The binder covers a surface of strands and loops, with one helix residue alongside, on the molybdopterin synthase sulfur carrier subunit from Pseudomonadota. This surface mixes aromatic and aliphatic side chains with charged ones.

Target sequence: MDIKVRYFASMRDRMGRAEETVTVERDGITVEELWRQVAGGQEMPPNLLIAVNMEYTDASRQLKSGDEVAFFPPVTGG

The binder is a nanobody of 121 residues, starting as: QVQLVESGGGMVQPGGSLRLSCAASGFTYSYSIDSWVRRAPGKGPEWVSTIIEGEPGPSYAESVEGRFTISRDNAKNTLYLQMNSLKPEDTALYYCAKMVRGYGGSLGTYWGQGTQVTVSS

Computed backbone of the complex, before any changes:
Amino acid sequence: MDIKVRYFASMRDRMGRAEETVTVERDGITVEELWRQVAGGQEMPPNLLIAVNMEYTDASRQLKSGDEVAFFPPVTGG
Amino acid sequence: QVQLVESGGGMVQPGGSLRLSCAASGFTYSYSIDSWVRRAPGKGPEWVSTIIEGEPGPSYAESVEGRFTISRDNAKNTLYLQMNSLKPEDTALYYCAKMVRGYGGSLGTYWGQGTQVTVSS
Repeated sequence: MDIKVRYFASMRDRMGRAEETVTVERDGITVEELWRQVAGGQEMPPNLLIAVNMEYTDASRQLKSGDEVAFFPPVTGG
Repeated sequence: QVQLVESGGGMVQPGGSLRLSCAASGFTYSYSIDSWVRRAPGKGPEWVSTIIEGEPGPSYAESVEGRFTISRDNAKNTLYLQMNSLKPEDTALYYCAKMVRGYGGSLGTYWGQGTQVTVSS
């Protein structure tokens, strides 16, 4: 299945790109599993902001074909 | 009660311009990610542009980059989308979306009602 991934603000610099389409082996992978495929060994930042279809979610969210995943820089504090 | 109210839509000819506004009220937050999302007839939502409070450089979908400009007026608590060089494919219902983090760390996503933009001869 194909997932569109978008990186916002400083995440663009961190990932070296603004967006990509990721083909994954199975349906129902989580956002965390997707991160491991795109991040080149980088750890997921603490408090990373995650959206699916422009709605806040967390790294355990299961994905389906056609979903758009957005990563935003972590917020300070909290 | 929190509220987002879009305005500024209308009918224009190809090549024309419109400026959309999204007035926000009733929000209490420490952090905000503000976006425009559009939905063309018979299609799913399409991300258009995002501006993040405290971060440099707004982001745009490739299809609108160079033509649309997102901005905020913090004194008026209003998000704007300046749309220039409009094309028929820009015809859609345009929503503002506000993704906020409250002072206790809670996250919320809020949508306005949408404002219609129609680009046709």

Numbering runs sequentially along each chain and follows no antibody scheme. Every structure and binding outcome here is computed, and none comes from an experiment.

Problem: Binder G108, in CDR3, only grazes target Y56. Does G to S at position 108 strengthen predicted binding?

Solution: No, predicted binding stays about the same, and the starting design remains the running best. Serine also just grazes Y56, so its hydroxyl probably finds no useful partner.

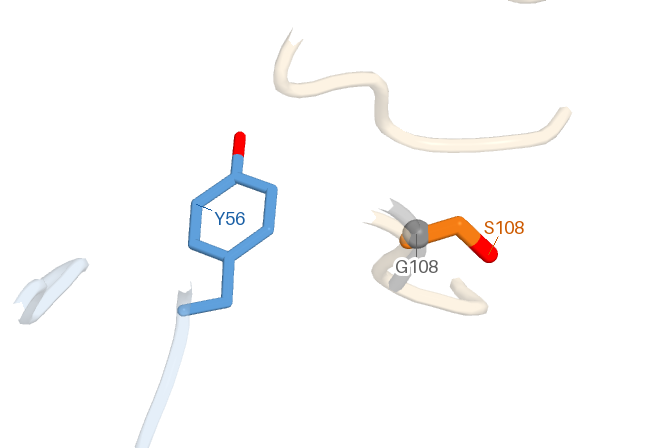
G to S at position 108 near target Y56, with the old side chain gray, the new one orange and target residues blue. Throughout, dashed lines are the polar contacts of just the one model drawn; only those that persist from model to model count as bonds in the text.

Problem: Binder G54, in CDR2, has no consistent contact with the target. Tell me whether G to N at position 54 affects predicted binding.

Solution: It doesn't appear to, and the mutation is dropped. Asparagine makes no lasting contact either, which likely explains the indifference.

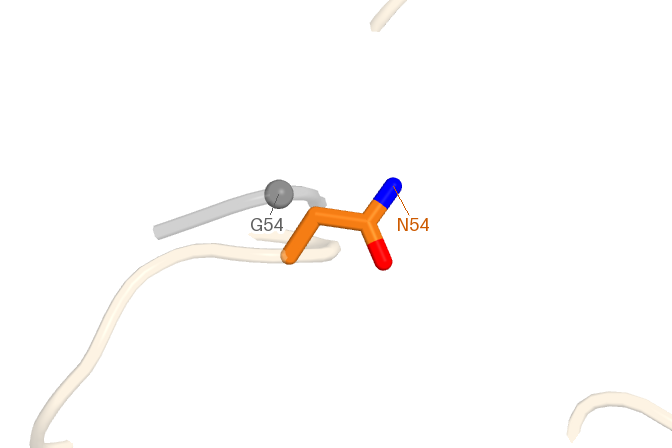
G to N at position 54, with no target residue near enough to draw.

Problem: Binder L107, in CDR3, rests against target Y56. How would L to G at position 107 change the interaction?

Solution: By prediction, it likely wouldn't change it, and leucine stays. Glycine loses the contact, and binder T109 loses its hydrogen bond to the Y56 backbone. Neither seems essential in this candidate.

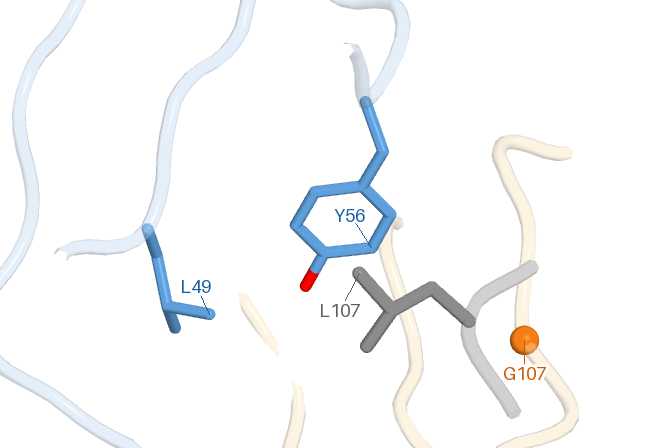
L to G at position 107, with target L49 and Y56.

Problem: Binder T109, in CDR3, lies against target E55 and hydrogen-bonds to the backbone of target Y56. Characterise the effect of T to M at position 109.

Solution: Unfavourable: predicted binding suffers, so threonine stays. Methionine trades those contacts for target M54, which binder V37 now meets too. Binder M99 leaves target A51 and M54, and binder W111 loses its hydrogen bond to target E55. The longer side chain may unsettle its neighbours.

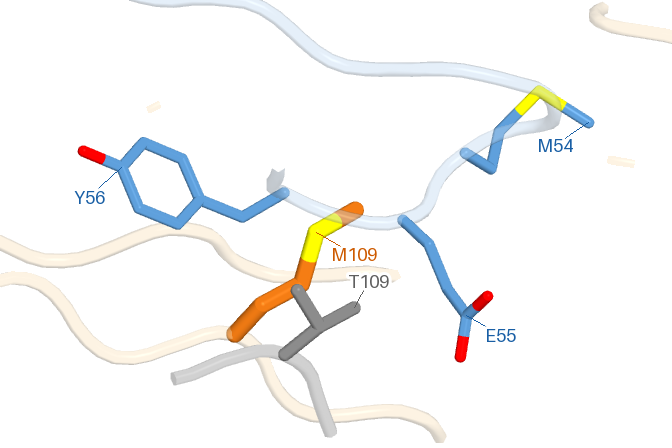
T to M at position 109, with target M54, E55 and Y56.

Problem: Binder S59, in CDR2, touches target F8 and hydrogen-bonds to target R12. Does S to Y at position 59 strengthen predicted binding?

Solution: Yes, predicted binding strengthens, and this candidate becomes the running best. Tyrosine lies against both F8 and R12 and hydrogen-bonds to the backbone of target A9, while binder V37 gains target M54. The ring probably suits the flat faces of phenylalanine and arginine while still offering a polar group.

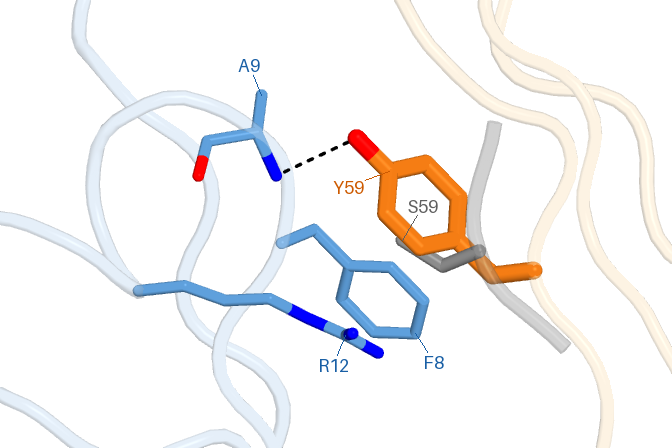
S to Y at position 59, with target F8, A9 and R12.

Problem: Binder Y59 now engages target F8, A9 and R12. Tell me whether Y to K at position 59 affects predicted binding.

Solution: It seems to: predicted binding weakens sharply, and tyrosine stays. The binder cannot be placed reliably. Plausibly, the ring is missed and lysine's positive charge is unwelcome beside R12.

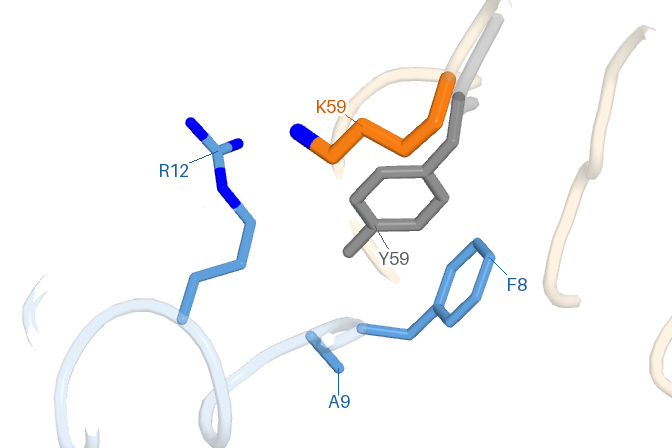
Y to K at position 59, with target F8, A9 and R12.

Problem: In CDR2, binder E55 touches target A9, and binder Y59 contacts target F8, R12 and the A9 backbone. How would E to F at position 55 with Y to W at position 59 change the interaction?

Solution: They would be expected to weaken it, so neither is kept. F55 touches target A9 and P73. W59 covers F8, A9 and R12 but lacks the backbone hydrogen bond. That loss may matter, though the two mutations cannot be judged separately.

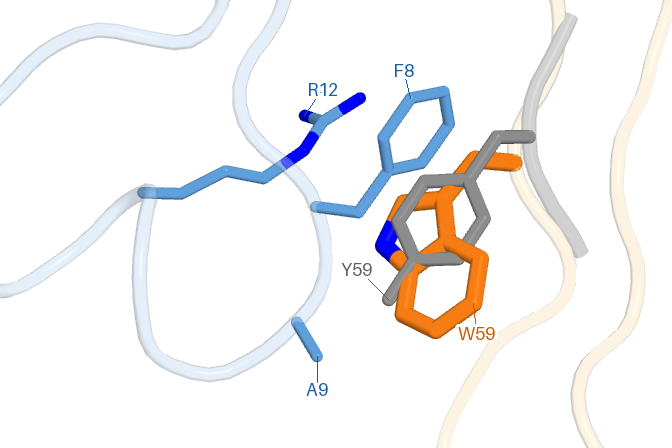
Y to W at position 59, with target F8, A9 and R12.

Problem: Binder I33, in CDR1, sits against target F72, and binder R101, in CDR3, against target V75. Characterise the effect of I to L at position 33 with R to S at position 101.

Solution: Unfavourable: predicted binding suffers badly, and both are discarded. L33 still meets F72, but S101 hardly reaches V75. Binder M99 loses target A51 and F72, and binder W111 its hydrogen bond to target E55. Either leucine's different branching or serine's shortness could loosen the fit.

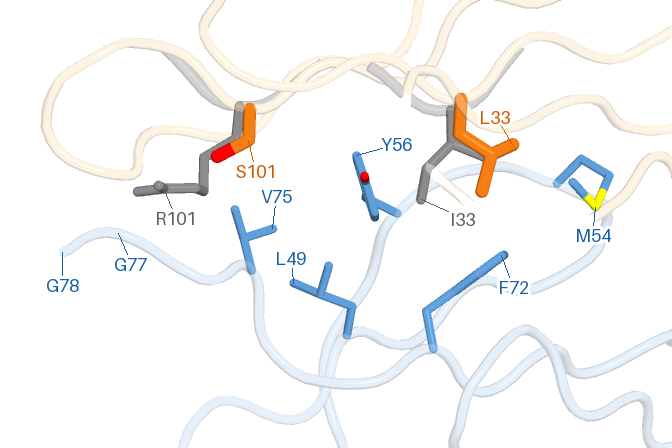
I to L at position 33 and R to S at position 101, with target residues including Y56, F72 and V75.

Problem: Binder G108 skims target Y56, while binder T109 contacts target E55 and the Y56 backbone. Does G to Y at position 108 with T to R at position 109 strengthen predicted binding?

Solution: No, predicted binding gets much weaker, and the running best stands. No dependable model of the complex emerges. Arginine might seem a good partner for E55, but either large side chain could crowd this stretch of CDR3.

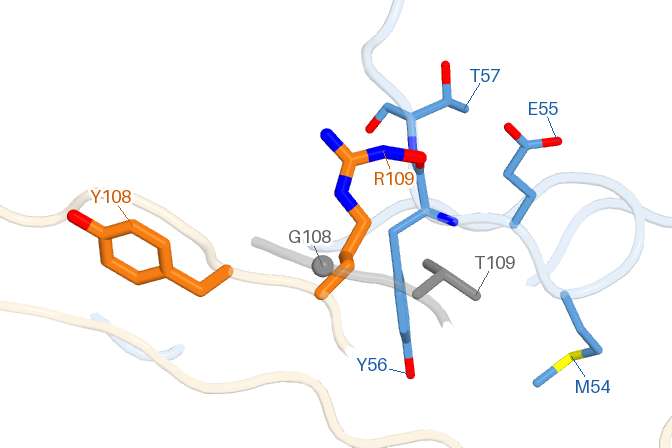
G to Y at position 108 and T to R at position 109, with target M54, E55, Y56 and T57.

Problem: Binder M99, in CDR3, nestles among target A51, M54, Y56 and F72. Tell me whether M to I at position 99 affects predicted binding.

Solution: It doesn't appear to, and methionine stays. Isoleucine keeps only Y56, and binder W111 no longer rests on target E55. However, binder I33 gains target L49 and binder L107 gains target V75, and these hydrophobic contacts may compensate.

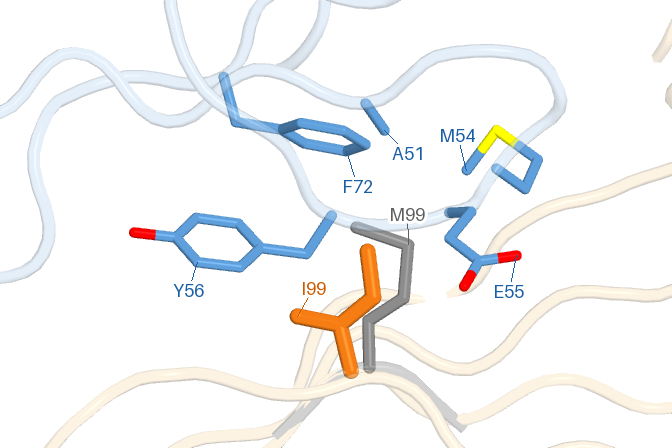
M to I at position 99, with target A51, M54, E55, Y56 and F72.

Problem: Binder Y31, in CDR1, covers target L49 and V75, and binder T109 meets target E55 and the Y56 backbone. How would Y to I at position 31 with T to Y at position 109 change the interaction?

Solution: They would greatly weaken it in the prediction, and neither is kept. The binder's placement becomes too uncertain to read contacts. Crowding at 109 would fit the methionine and arginine candidates, but losing the ring at 31 could also be responsible.

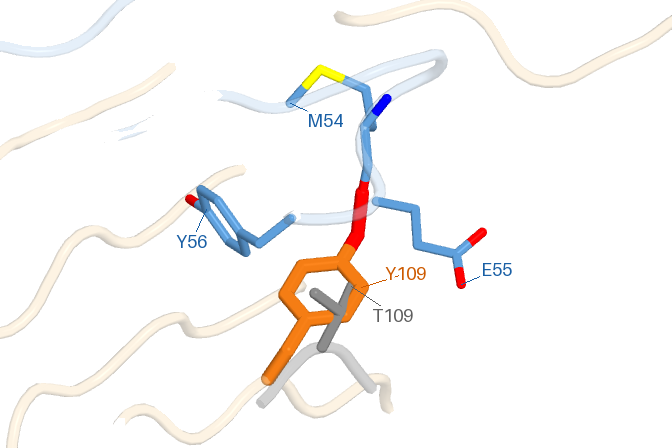
T to Y at position 109, with target M54, E55 and Y56.

Problem: Binder I33 touches target F72, and binder E55 touches target A9. Characterise the effect of I to Y at position 33 with E to R at position 55.

Solution: Unfavourable: predicted binding suffers severely, leaving the running best unchanged. There is no trustworthy bound arrangement to inspect. Tyrosine may be too large beside F72, although the charge reversal at 55 cannot be ruled out.

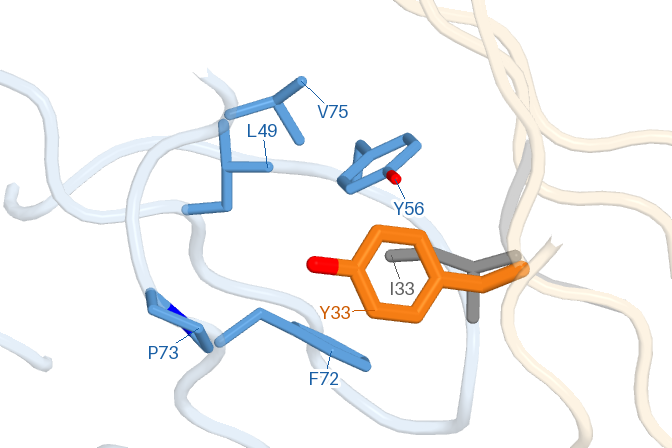
I to Y at position 33, with target L49, Y56, F72, P73 and V75.

Problem: Binder V100 and G108, both in CDR3, only brush target Y56. Does V to I at position 100 with G to T at position 108 strengthen predicted binding?

Solution: Yes, predicted binding strengthens, and both join Y59 in the running best. Each new residue still only brushes Y56. Binder W47 gains a backbone hydrogen bond to target E68, while binder W111 loses its packing and hydrogen bond with target E55. The contacts don't clearly explain the gain. The pair may steady the loop, but neither earns the credit alone.

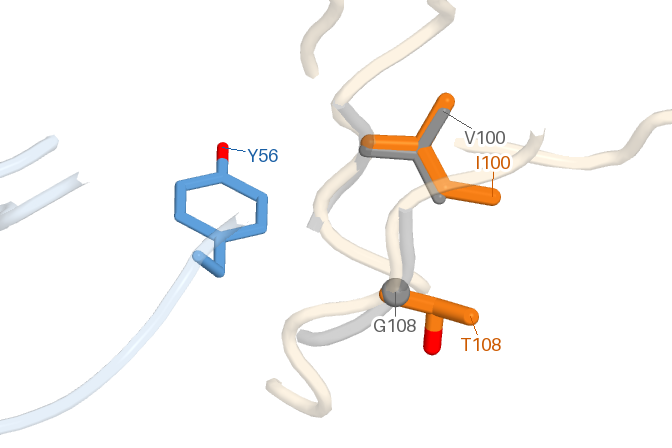
V to I at position 100 and G to T at position 108, with target Y56.

Problem: Binder I33 still leans on target F72. Tell me whether I to R at position 33 affects predicted binding.

Solution: It seems to: predicted binding weakens drastically, so isoleucine stays. The candidate has no reliable placement on the target. A long, charged side chain is probably costly to bury against this hydrophobic patch.

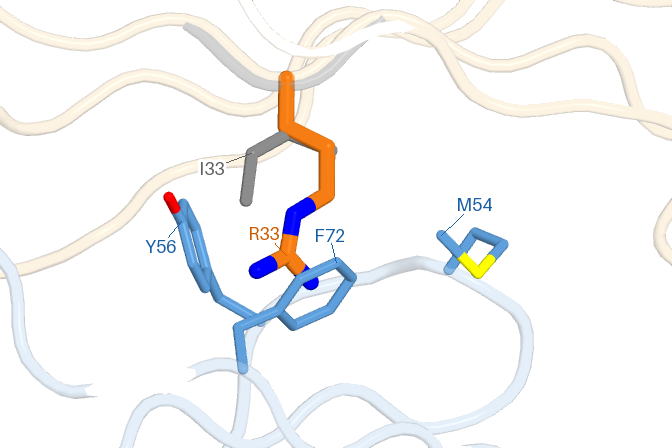
I to R at position 33, laid onto the earlier design's pose, with target M54, Y56 and F72.

Problem: Binder M99 contacts target A51, M54, Y56 and F72, and binder I100 grazes Y56. How would M to F at position 99 with I to V at position 100 change the interaction?

Solution: They would be expected to weaken it greatly, and both are discarded. F99 meets only target L49 and Y56, and V100 has no lasting contact. Binder W47 loses its bond to target E68, and binder L107 leaves L49. A rigid ring may not fit where methionine does, but the return to valine could contribute.

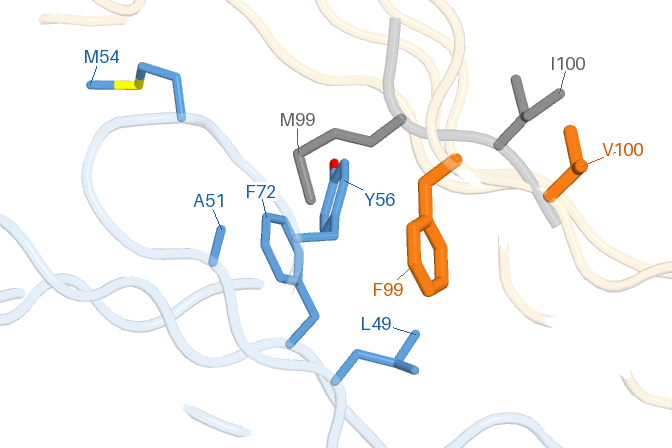
M to F at position 99 and I to V at position 100, with target L49, A51, M54, Y56 and F72.

Problem: Binder T50, in CDR2, touches target F8, and binder L107 touches target L49 and Y56. Characterise the effect of T to I at position 50 with L to F at position 107.

Solution: Unfavourable: predicted binding suffers heavily, and neither is kept. Both positions retain their partners, F107 adds target V75, and binder E55 gains a hydrogen bond to target S10. In the binder's framework, P45 moves from target N53 to M54, and W47 gains target A70 but loses R6 and the E68 bond. Added bulk at either position may shift how the binder sits.

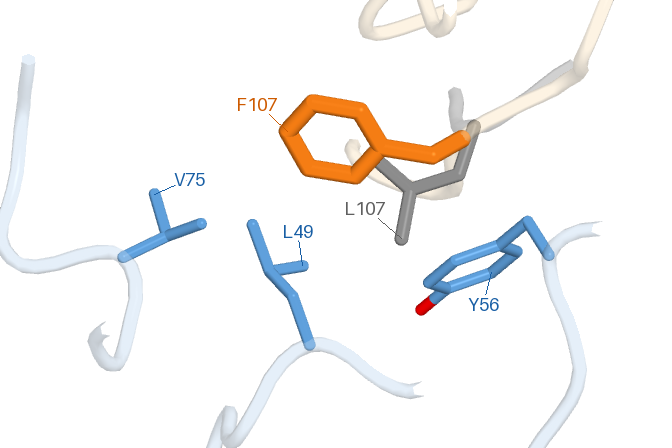
L to F at position 107, with target L49, Y56 and V75.

The best design overall carries S to Y at position 59, V to I at position 100 and G to T at position 108. It is predicted to bind far better than the starting design, with moderate confidence in the modelled interface.

Final sequence: QVQLVESGGGMVQPGGSLRLSCAASGFTYSYSIDSWVRRAPGKGPEWVSTIIEGEPGPYYAESVEGRFTISRDNAKNTLYLQMNSLKPEDTALYYCAKMIRGYGGSLTTYWGQGTQVTVSS

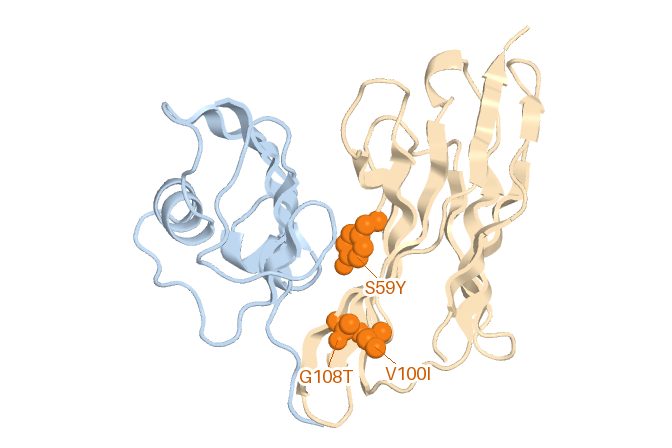
The whole final complex, with the target pale blue, the binder pale orange and the side chains that differ from the start as orange spheres.

The predictions favour a binder that covers two neighbouring areas of this target. Around target F8, A9 and R12, they favour tyrosine at binder position 59, which supplies both a ring and a hydrogen bond, with binder W47 and T50 also against F8. Across target L49, M54, Y56, F72 and V75, they favour medium-sized hydrophobic side chains: isoleucine at binder position 33 and methionine or isoleucine at 99. Binder Y31 and R101 remain against V75, though neither is tested alone. In CDR3, they favour small, polar threonine at 109, and I100 with T108 as a pair, despite that pair's scant contact with the target.

The predictions argue against positive charge at binder positions 33 and 59 and a longer side chain at 109. Less certainly, because the evidence comes from paired mutations, they also discourage new aromatic bulk at 33, 99, 107 and 108.